Redesigning an antibody against KhpA

The antibody fragment in this study covered a mostly helical surface of KhpA, a bacterial RNA-binding protein, along with a connecting loop and part of a strand.

Target sequence: MNTFLEYIVKNLVDNADAVKVDLIESDSGSLIEIRVAKEDIAKVIGREGRMIKALRLIMGTVAAKLSKKVRVEIIQ

Starting antibody: VH: QVQLVQSGAEVKKPGASVKVSCKASGYIFTISDIHWVRQAPGQGLEWMGRIDPKSGGTKYAPRLQDRVTMTRDTSTSTVYMELSSLRSEDTAVYYCARTWISPLAYWGQGTTVTVSS VL: DVVMTQSPLSLPVTLGQPASISCKSSQSLLDDYGDSELNWFQQRPGQSPRRLIYWGSEQDSGVPDRFSGSGSGTDFTLKISRVEAEDVGVYYCMQSLQSPYTFGQGTRLEIK

Computed backbone of the complex, before any changes:
Amino acid sequence: MNTFLEYIVKNLVDNADAVKVDLIESDSGSLIEIRVAKEDIAKVIGREGRMIKALRLIMGTVAAKLSKKVRVEIIQ
Amino acid sequence: QVQLVQSGAEVKKPGASVKVSCKASGYIFTISDIHWVRQAPGQGLEWMGRIDPKSGGTKYAPRLQDRVTMTRDTSTSTVYMELSSLRSEDTAVYYCARTWISPLAYWGQGTTVTVSS
Amino acid sequence: DVVMTQSPLSLPVTLGQPASISCKSSQSLLDDYGDSELNWFQQRPGQSPRRLIYWGSEQDSGVPDRFSGSGSGTDFTLKISRVEAEDVGVYYCMQSLQSPYTFGQGTRLEIK
């Protein structure tokens, strides 16, 4: 899951080398943390949050096929 | 960490103007709109407007549109809210607040403005 | 202007018990993407407001899991599964669908 999201995020930002996408698993579900260069944060959120909404929808669909629940958060 | 630090308390007479500052730190200033919200003593919250710090573009609540001006200085990562023709009903705590995904995620400490004769 | 109506306006609760706050809007808050532009804030005594929930049900980072938002369109609920002493304060809903953004009147949560 996190490798797929990392690929997408690297293609959304200017500084692909600073992209780090970490998967944190627990008994209550999975958390994916996105870290990007500060100047790229707006590109991952998108206007009015449109990009992060789309990323959450995609990852929710992927997680559902794996019988998992996932939360996606951007780390500032 | 994200911080919004506002200028100090103000005491004004009716008819005067007040200009409150809000200095942002801990993030890239231009990526998020800054909003202003006020709260009269013992009352609820009233949205005043917002500024896009990248463009300087503004949107004001219609009730205040004739008296409020919001500006920014990108070199100091600071936004300003100026309210003119002050009345006693403008006595309030004035907050700046930053957008993160949705509006008003991070709030300044508030600036008390007192308008009295 | 979109009118936001909260109930109750005063909510005394016993520690450890659930609490529920209603917020109703005068018109639908659904945006073009199917999300409700409804936010919940907590204001502790003497403090600035703190956002708890956005888009009706999305928890902000660092907000305790006992806070949850639900509802869509015009009817929204903030729930606290087990009230703690630190939860004392005033809770506001706010619509961010259209200017001017408007708040509910607030719900004062107190410990009995």

All structures and outcomes here were computed, and none came from an assay. Antibody residues are marked heavy or light and numbered sequentially along each chain. Each mutant was made from, and compared with, the best design so far, called the parent.

1. Per the model, heavy W100F in CDR-H3 with light E58Y in CDR-L2 probably lowered affinity. The tryptophan had rested against target I41, I45, I74 and Q76, while the glutamate only grazed target R56. A smaller ring may have covered that largely hydrophobic patch less well, but the mutant could not be placed reliably, and neither replacement was kept.

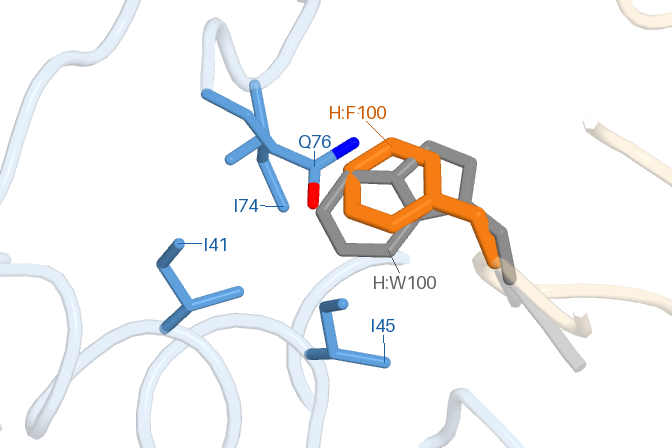
Heavy W100F is shown with target I41, I45, I74 and Q76, with the old side chain gray, the new one orange and the target residues blue. In every panel, a dashed line is a polar contact in that particular model; the discussion ignores those that don't recur across predictions.

2. The light D35K mutant, altered in CDR-L1, showed reduced predicted binding and was dropped. The aspartate had formed a salt bridge with target K53. No dependable structure emerged with lysine, which plausibly turned that attraction into repulsion.

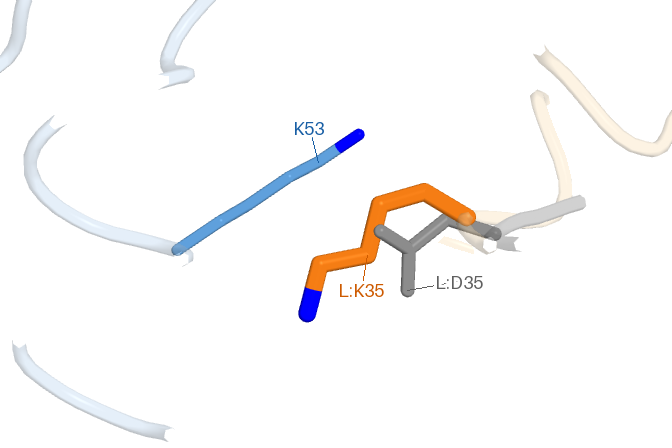
Light D35K is laid onto the parent's pose beside target K53.

3. My guess from the prediction was that heavy G26Y in CDR-H1 with light W55L in CDR-L2 weakened binding. The glycine had only brushed target K38, and the tryptophan had lain against target K53. Leucine offers a lysine less surface and no aromatic face, but with paired changes and an uncertain structure, the cause stayed open. The parent remained.

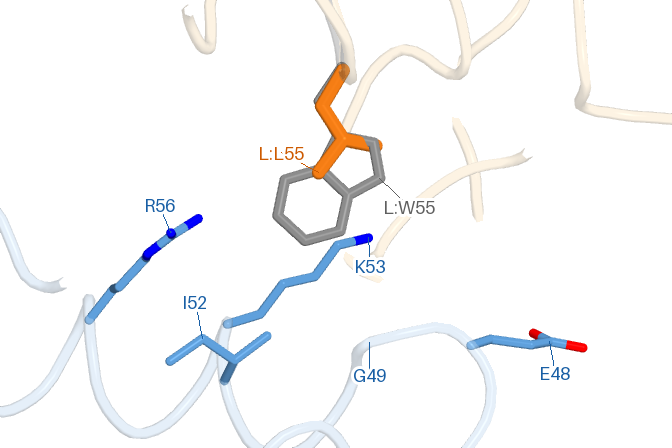
Light W55L is laid onto the parent's pose near target G49, I52, K53 and R56.

4. Heavy I31D with light Y33F, each in its chain's first CDR, probably boosted affinity greatly, per the model. The new aspartate kept the isoleucine's contact with target A42 but left I41. Lacking a hydroxyl, light F33 gave up a hydrogen bond to target R50 and lay across R50, K53 and A54. Elsewhere, heavy D33 and D52 gained salt bridges to target R47, heavy R50 came near that same positive charge, and light Y54 lost its hydrogen bond to target R56. The new charge pairing may explain the gain. This mutant became the parent.

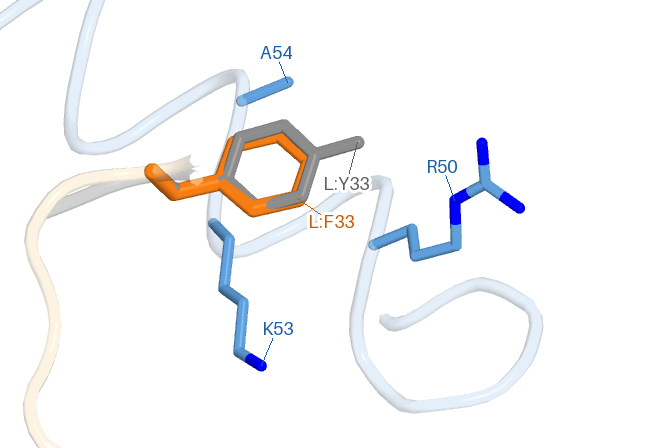
Light Y33F is shown with target R50, K53 and A54, with the old binder laid onto the new pose.

5. The mutant with heavy R50Y in CDR-H2 and light D35R showed sharply reduced predicted binding and was discarded. Tyrosine removed a positive charge near target R47, which might have helped. However, light D35 had been paired with target R56 in this parent, and arginine there probably invited repulsion. The model found no convincing placement to confirm this.

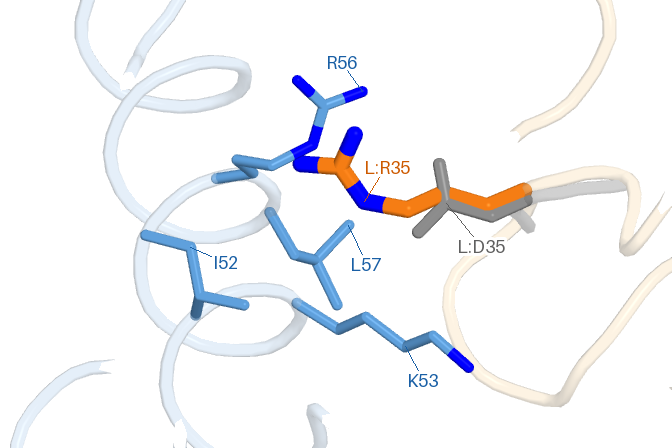
Light D35R is overlaid on the parent's pose with target I52, K53, R56 and L57.

6. My reading of the prediction was that heavy D31M with light W55Q weakened binding greatly, so neither was retained. The aspartate had touched target A42, and the tryptophan had spanned target I52, K53 and R56. The new contacts were uncertain, but glutamine, like leucine earlier, may have been a poor substitute for a broad ring.

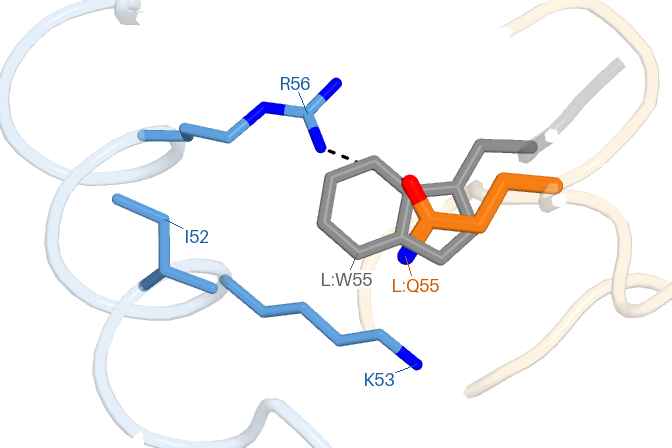
Light W55Q appears with target I52, K53 and R56.

7. Per the model, heavy I101Y in CDR-H3 with light G56A in CDR-L2 probably did not alter affinity. Tyrosine kept the contact with target I45, reached I52 and hydrogen-bonded to the I74 backbone. Light position 56 made no lasting contact either way, while light E58 settled against target R56. The added contacts did not explain the flat result, and the parent stayed.

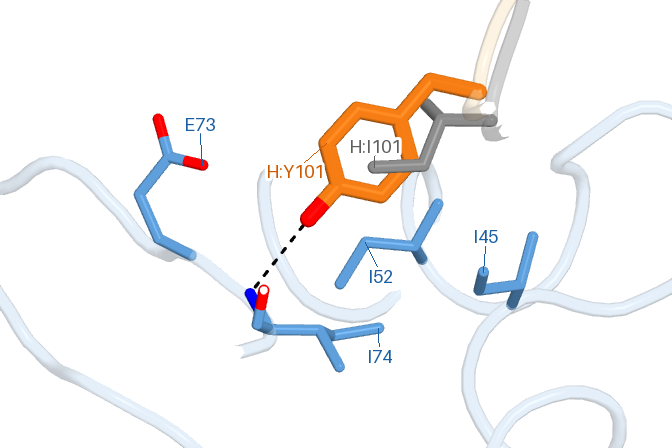
Heavy I101Y appears with target I45, I52, E73 and I74.

8. The CDR-H3 mutant combining heavy T99E and I101Y showed improved predicted binding and became the parent. Where threonine had made no steady contact, glutamate lay against target E48 and hydrogen-bonded to its backbone. The tyrosine again covered target I45 and I52, now with a backbone-to-backbone hydrogen bond to G49. Heavy R50 gained a salt bridge to target E48, light D35 met target K53, and light W55 met target G49. Heavy I28, W100 and Y106 lost their respective contacts with target K38, I74 and Q76. Comparison with mutant 7 pointed toward the glutamate, though it was never tried alone.

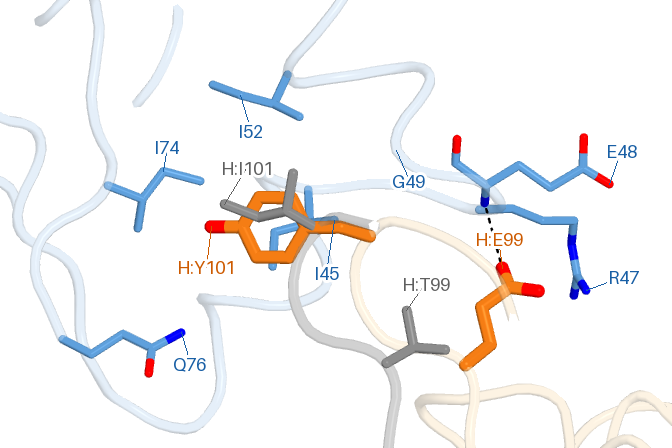
Heavy T99E and I101Y are shown with target I45, R47, E48, G49 and I52.

9. My guess from the model was that light E37D in CDR-L1 strengthened binding, and it was carried forward. Both acids formed a salt bridge with target K53, so the shorter one may simply have fitted better. Around target E48, light Y101 gained a hydrogen bond, heavy R50 lost its salt bridge, and the like charge of heavy E99 drew close.

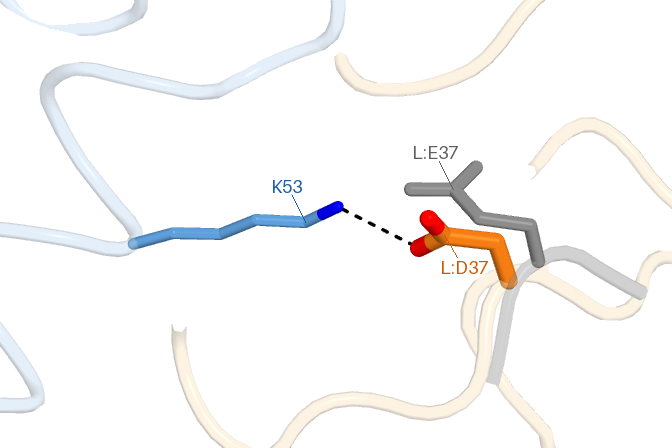
Light E37D is shown beside target K53.

10. Heavy Y101A, together with light Y101F in CDR-L3, probably lowered affinity steeply, per the model. Alanine preserved the backbone bond to target G49 but no longer covered I45 and I52. Phenylalanine lacked the hydroxyl to bond with target E48. Either loss could have mattered, even though heavy E99 no longer held its charge near target E48. The parent was kept.

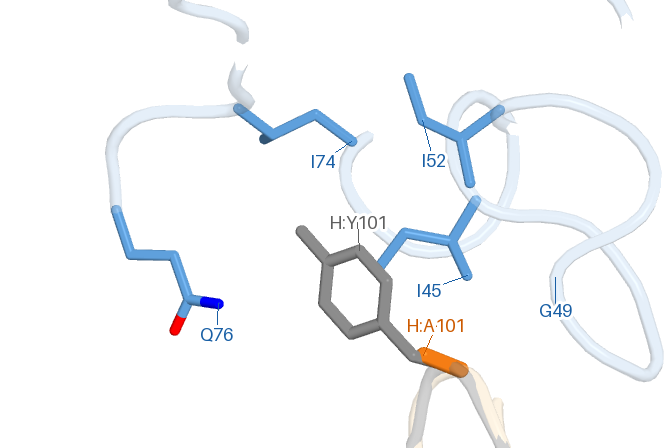
Heavy Y101A appears with target I45, G49 and I52.

11. The mutant with light F33T and D37E showed reduced predicted binding and was set aside. Threonine touched target K53 but lost the ring's reach to R50 and A54. Glutamate kept the salt bridge to target K53, yet it undid the favorable replacement of mutant 9, so threonine was not necessarily to blame.

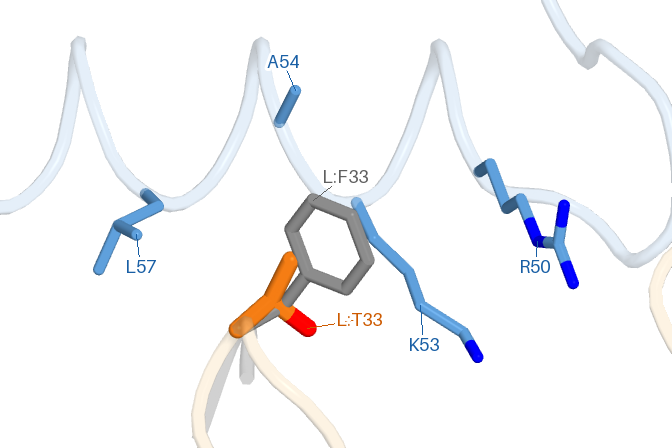
Light F33T is drawn with target R50, K53, A54 and L57.

12. My reading of the model was that light F33Y left binding about unchanged, and phenylalanine stayed. Both rings lay across target R50, K53 and A54, so the hydroxyl seemed unimportant. This hinted that heavy I31D had driven the gain in mutant 4, although the parent had since changed.

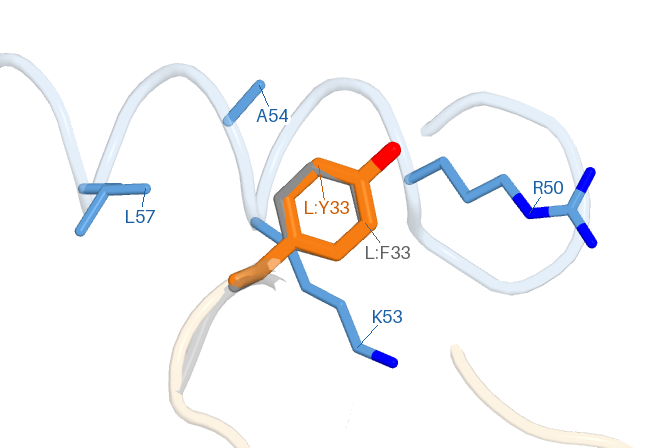
Light F33Y is drawn with target R50, K53, A54 and L57.

13. Per the model, light D35E, paired with light Q59R in CDR-L2, probably made little difference to affinity. Glutamate leaned on target K53 as aspartate had, and light position 59 had no stable contact before or after. Preserving the negative charge may explain the tolerance. Neither replacement was adopted.

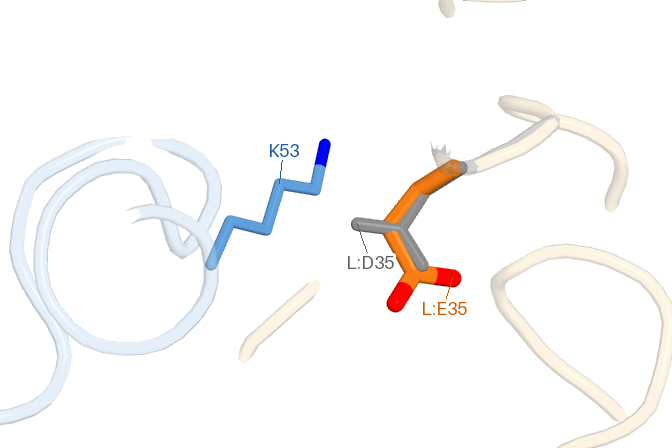
Light D35E is shown beside target K53.

14. The mutant with heavy Y101D and light Y101N showed greatly reduced predicted binding and was rejected. Aspartate only skimmed target I45 and G49 and lost I52, while light N101 and heavy E99 both let go of target E48. Restored contacts from heavy I28, heavy W100 and light D35 to target K38, I74 and R56, respectively, did not compensate. A small charged group was probably ill suited to the isoleucines.

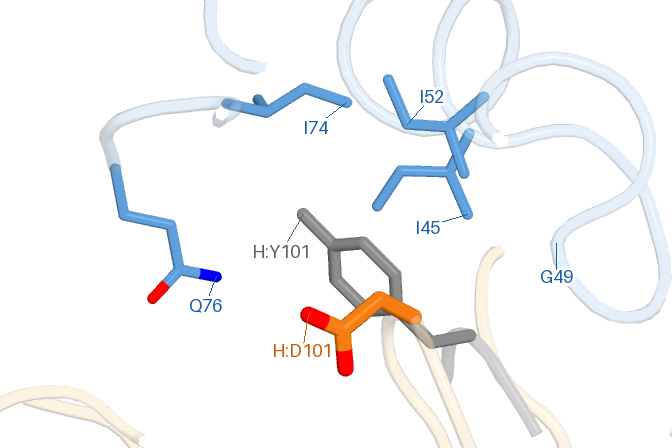
Heavy Y101D appears with target I45, G49 and I52.

15. My guess from the prediction was that light D32V with light F33D, both in CDR-L1, weakened binding severely. Valine lost a faint contact with target L57, and the new aspartate touched only K53 where the ring had also covered target R50 and A54. Even beside positive residues, an acid apparently could not stand in for the ring, though valine may have contributed. The parent stood.

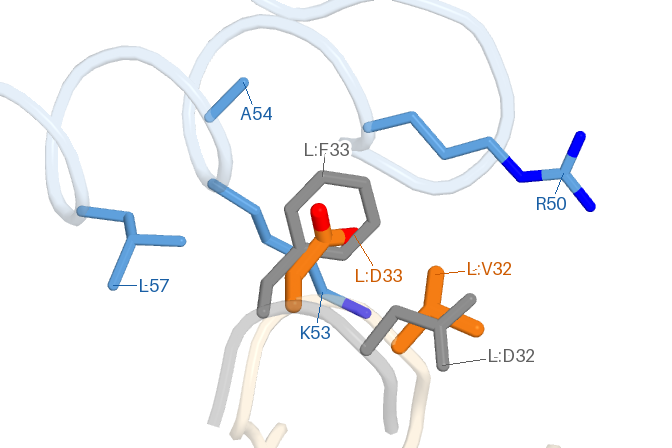
Light D32V and F33D are shown with target R50, K53, A54 and L57.

The best design was mutant 9, predicted to bind far better than the start. It carried heavy I31D, T99E and I101Y, plus light Y33F and E37D.

Final antibody: VH: QVQLVQSGAEVKKPGASVKVSCKASGYIFTDSDIHWVRQAPGQGLEWMGRIDPKSGGTKYAPRLQDRVTMTRDTSTSTVYMELSSLRSEDTAVYYCAREWYSPLAYWGQGTTVTVSS VL: DVVMTQSPLSLPVTLGQPASISCKSSQSLLDDFGDSDLNWFQQRPGQSPRRLIYWGSEQDSGVPDRFSGSGSGTDFTLKISRVEAEDVGVYYCMQSLQSPYTFGQGTRLEIK

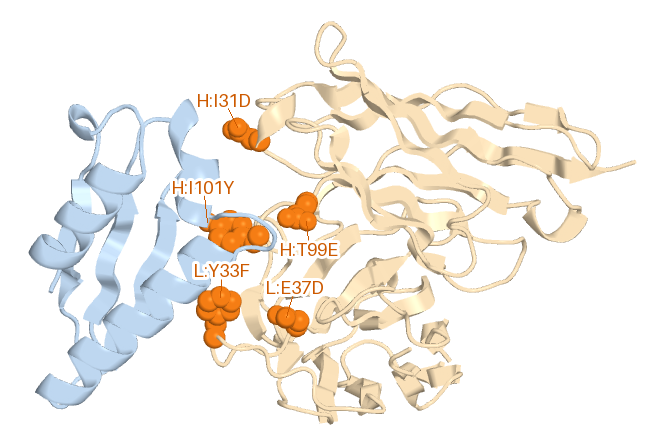
The final complex shows the target in pale blue and the antibody in pale orange, with side chains that differ from the start as orange spheres.

The predictions favored large rings over the target's helices: heavy W100 on target I41, A42 and I45, heavy Y101 on target I45 and I52, light W55 on target G49, I52 and K53, and phenylalanine or tyrosine at light 33 across target R50, K53 and A54. They also favored acids facing positive charges, with heavy D33 and D52 at target R47 and light D31, D35 and D37 around target K53. Light 35 tolerated either acid, whereas light 37 did better with aspartate. Heavy D31 sat at target A42, while heavy E99 and light Y101 hydrogen-bonded to target E48.

The changes to avoid, by these predictions, were a positive charge at light 35 and smaller side chains in place of the rings, though the evidence on the rings came from paired replacements.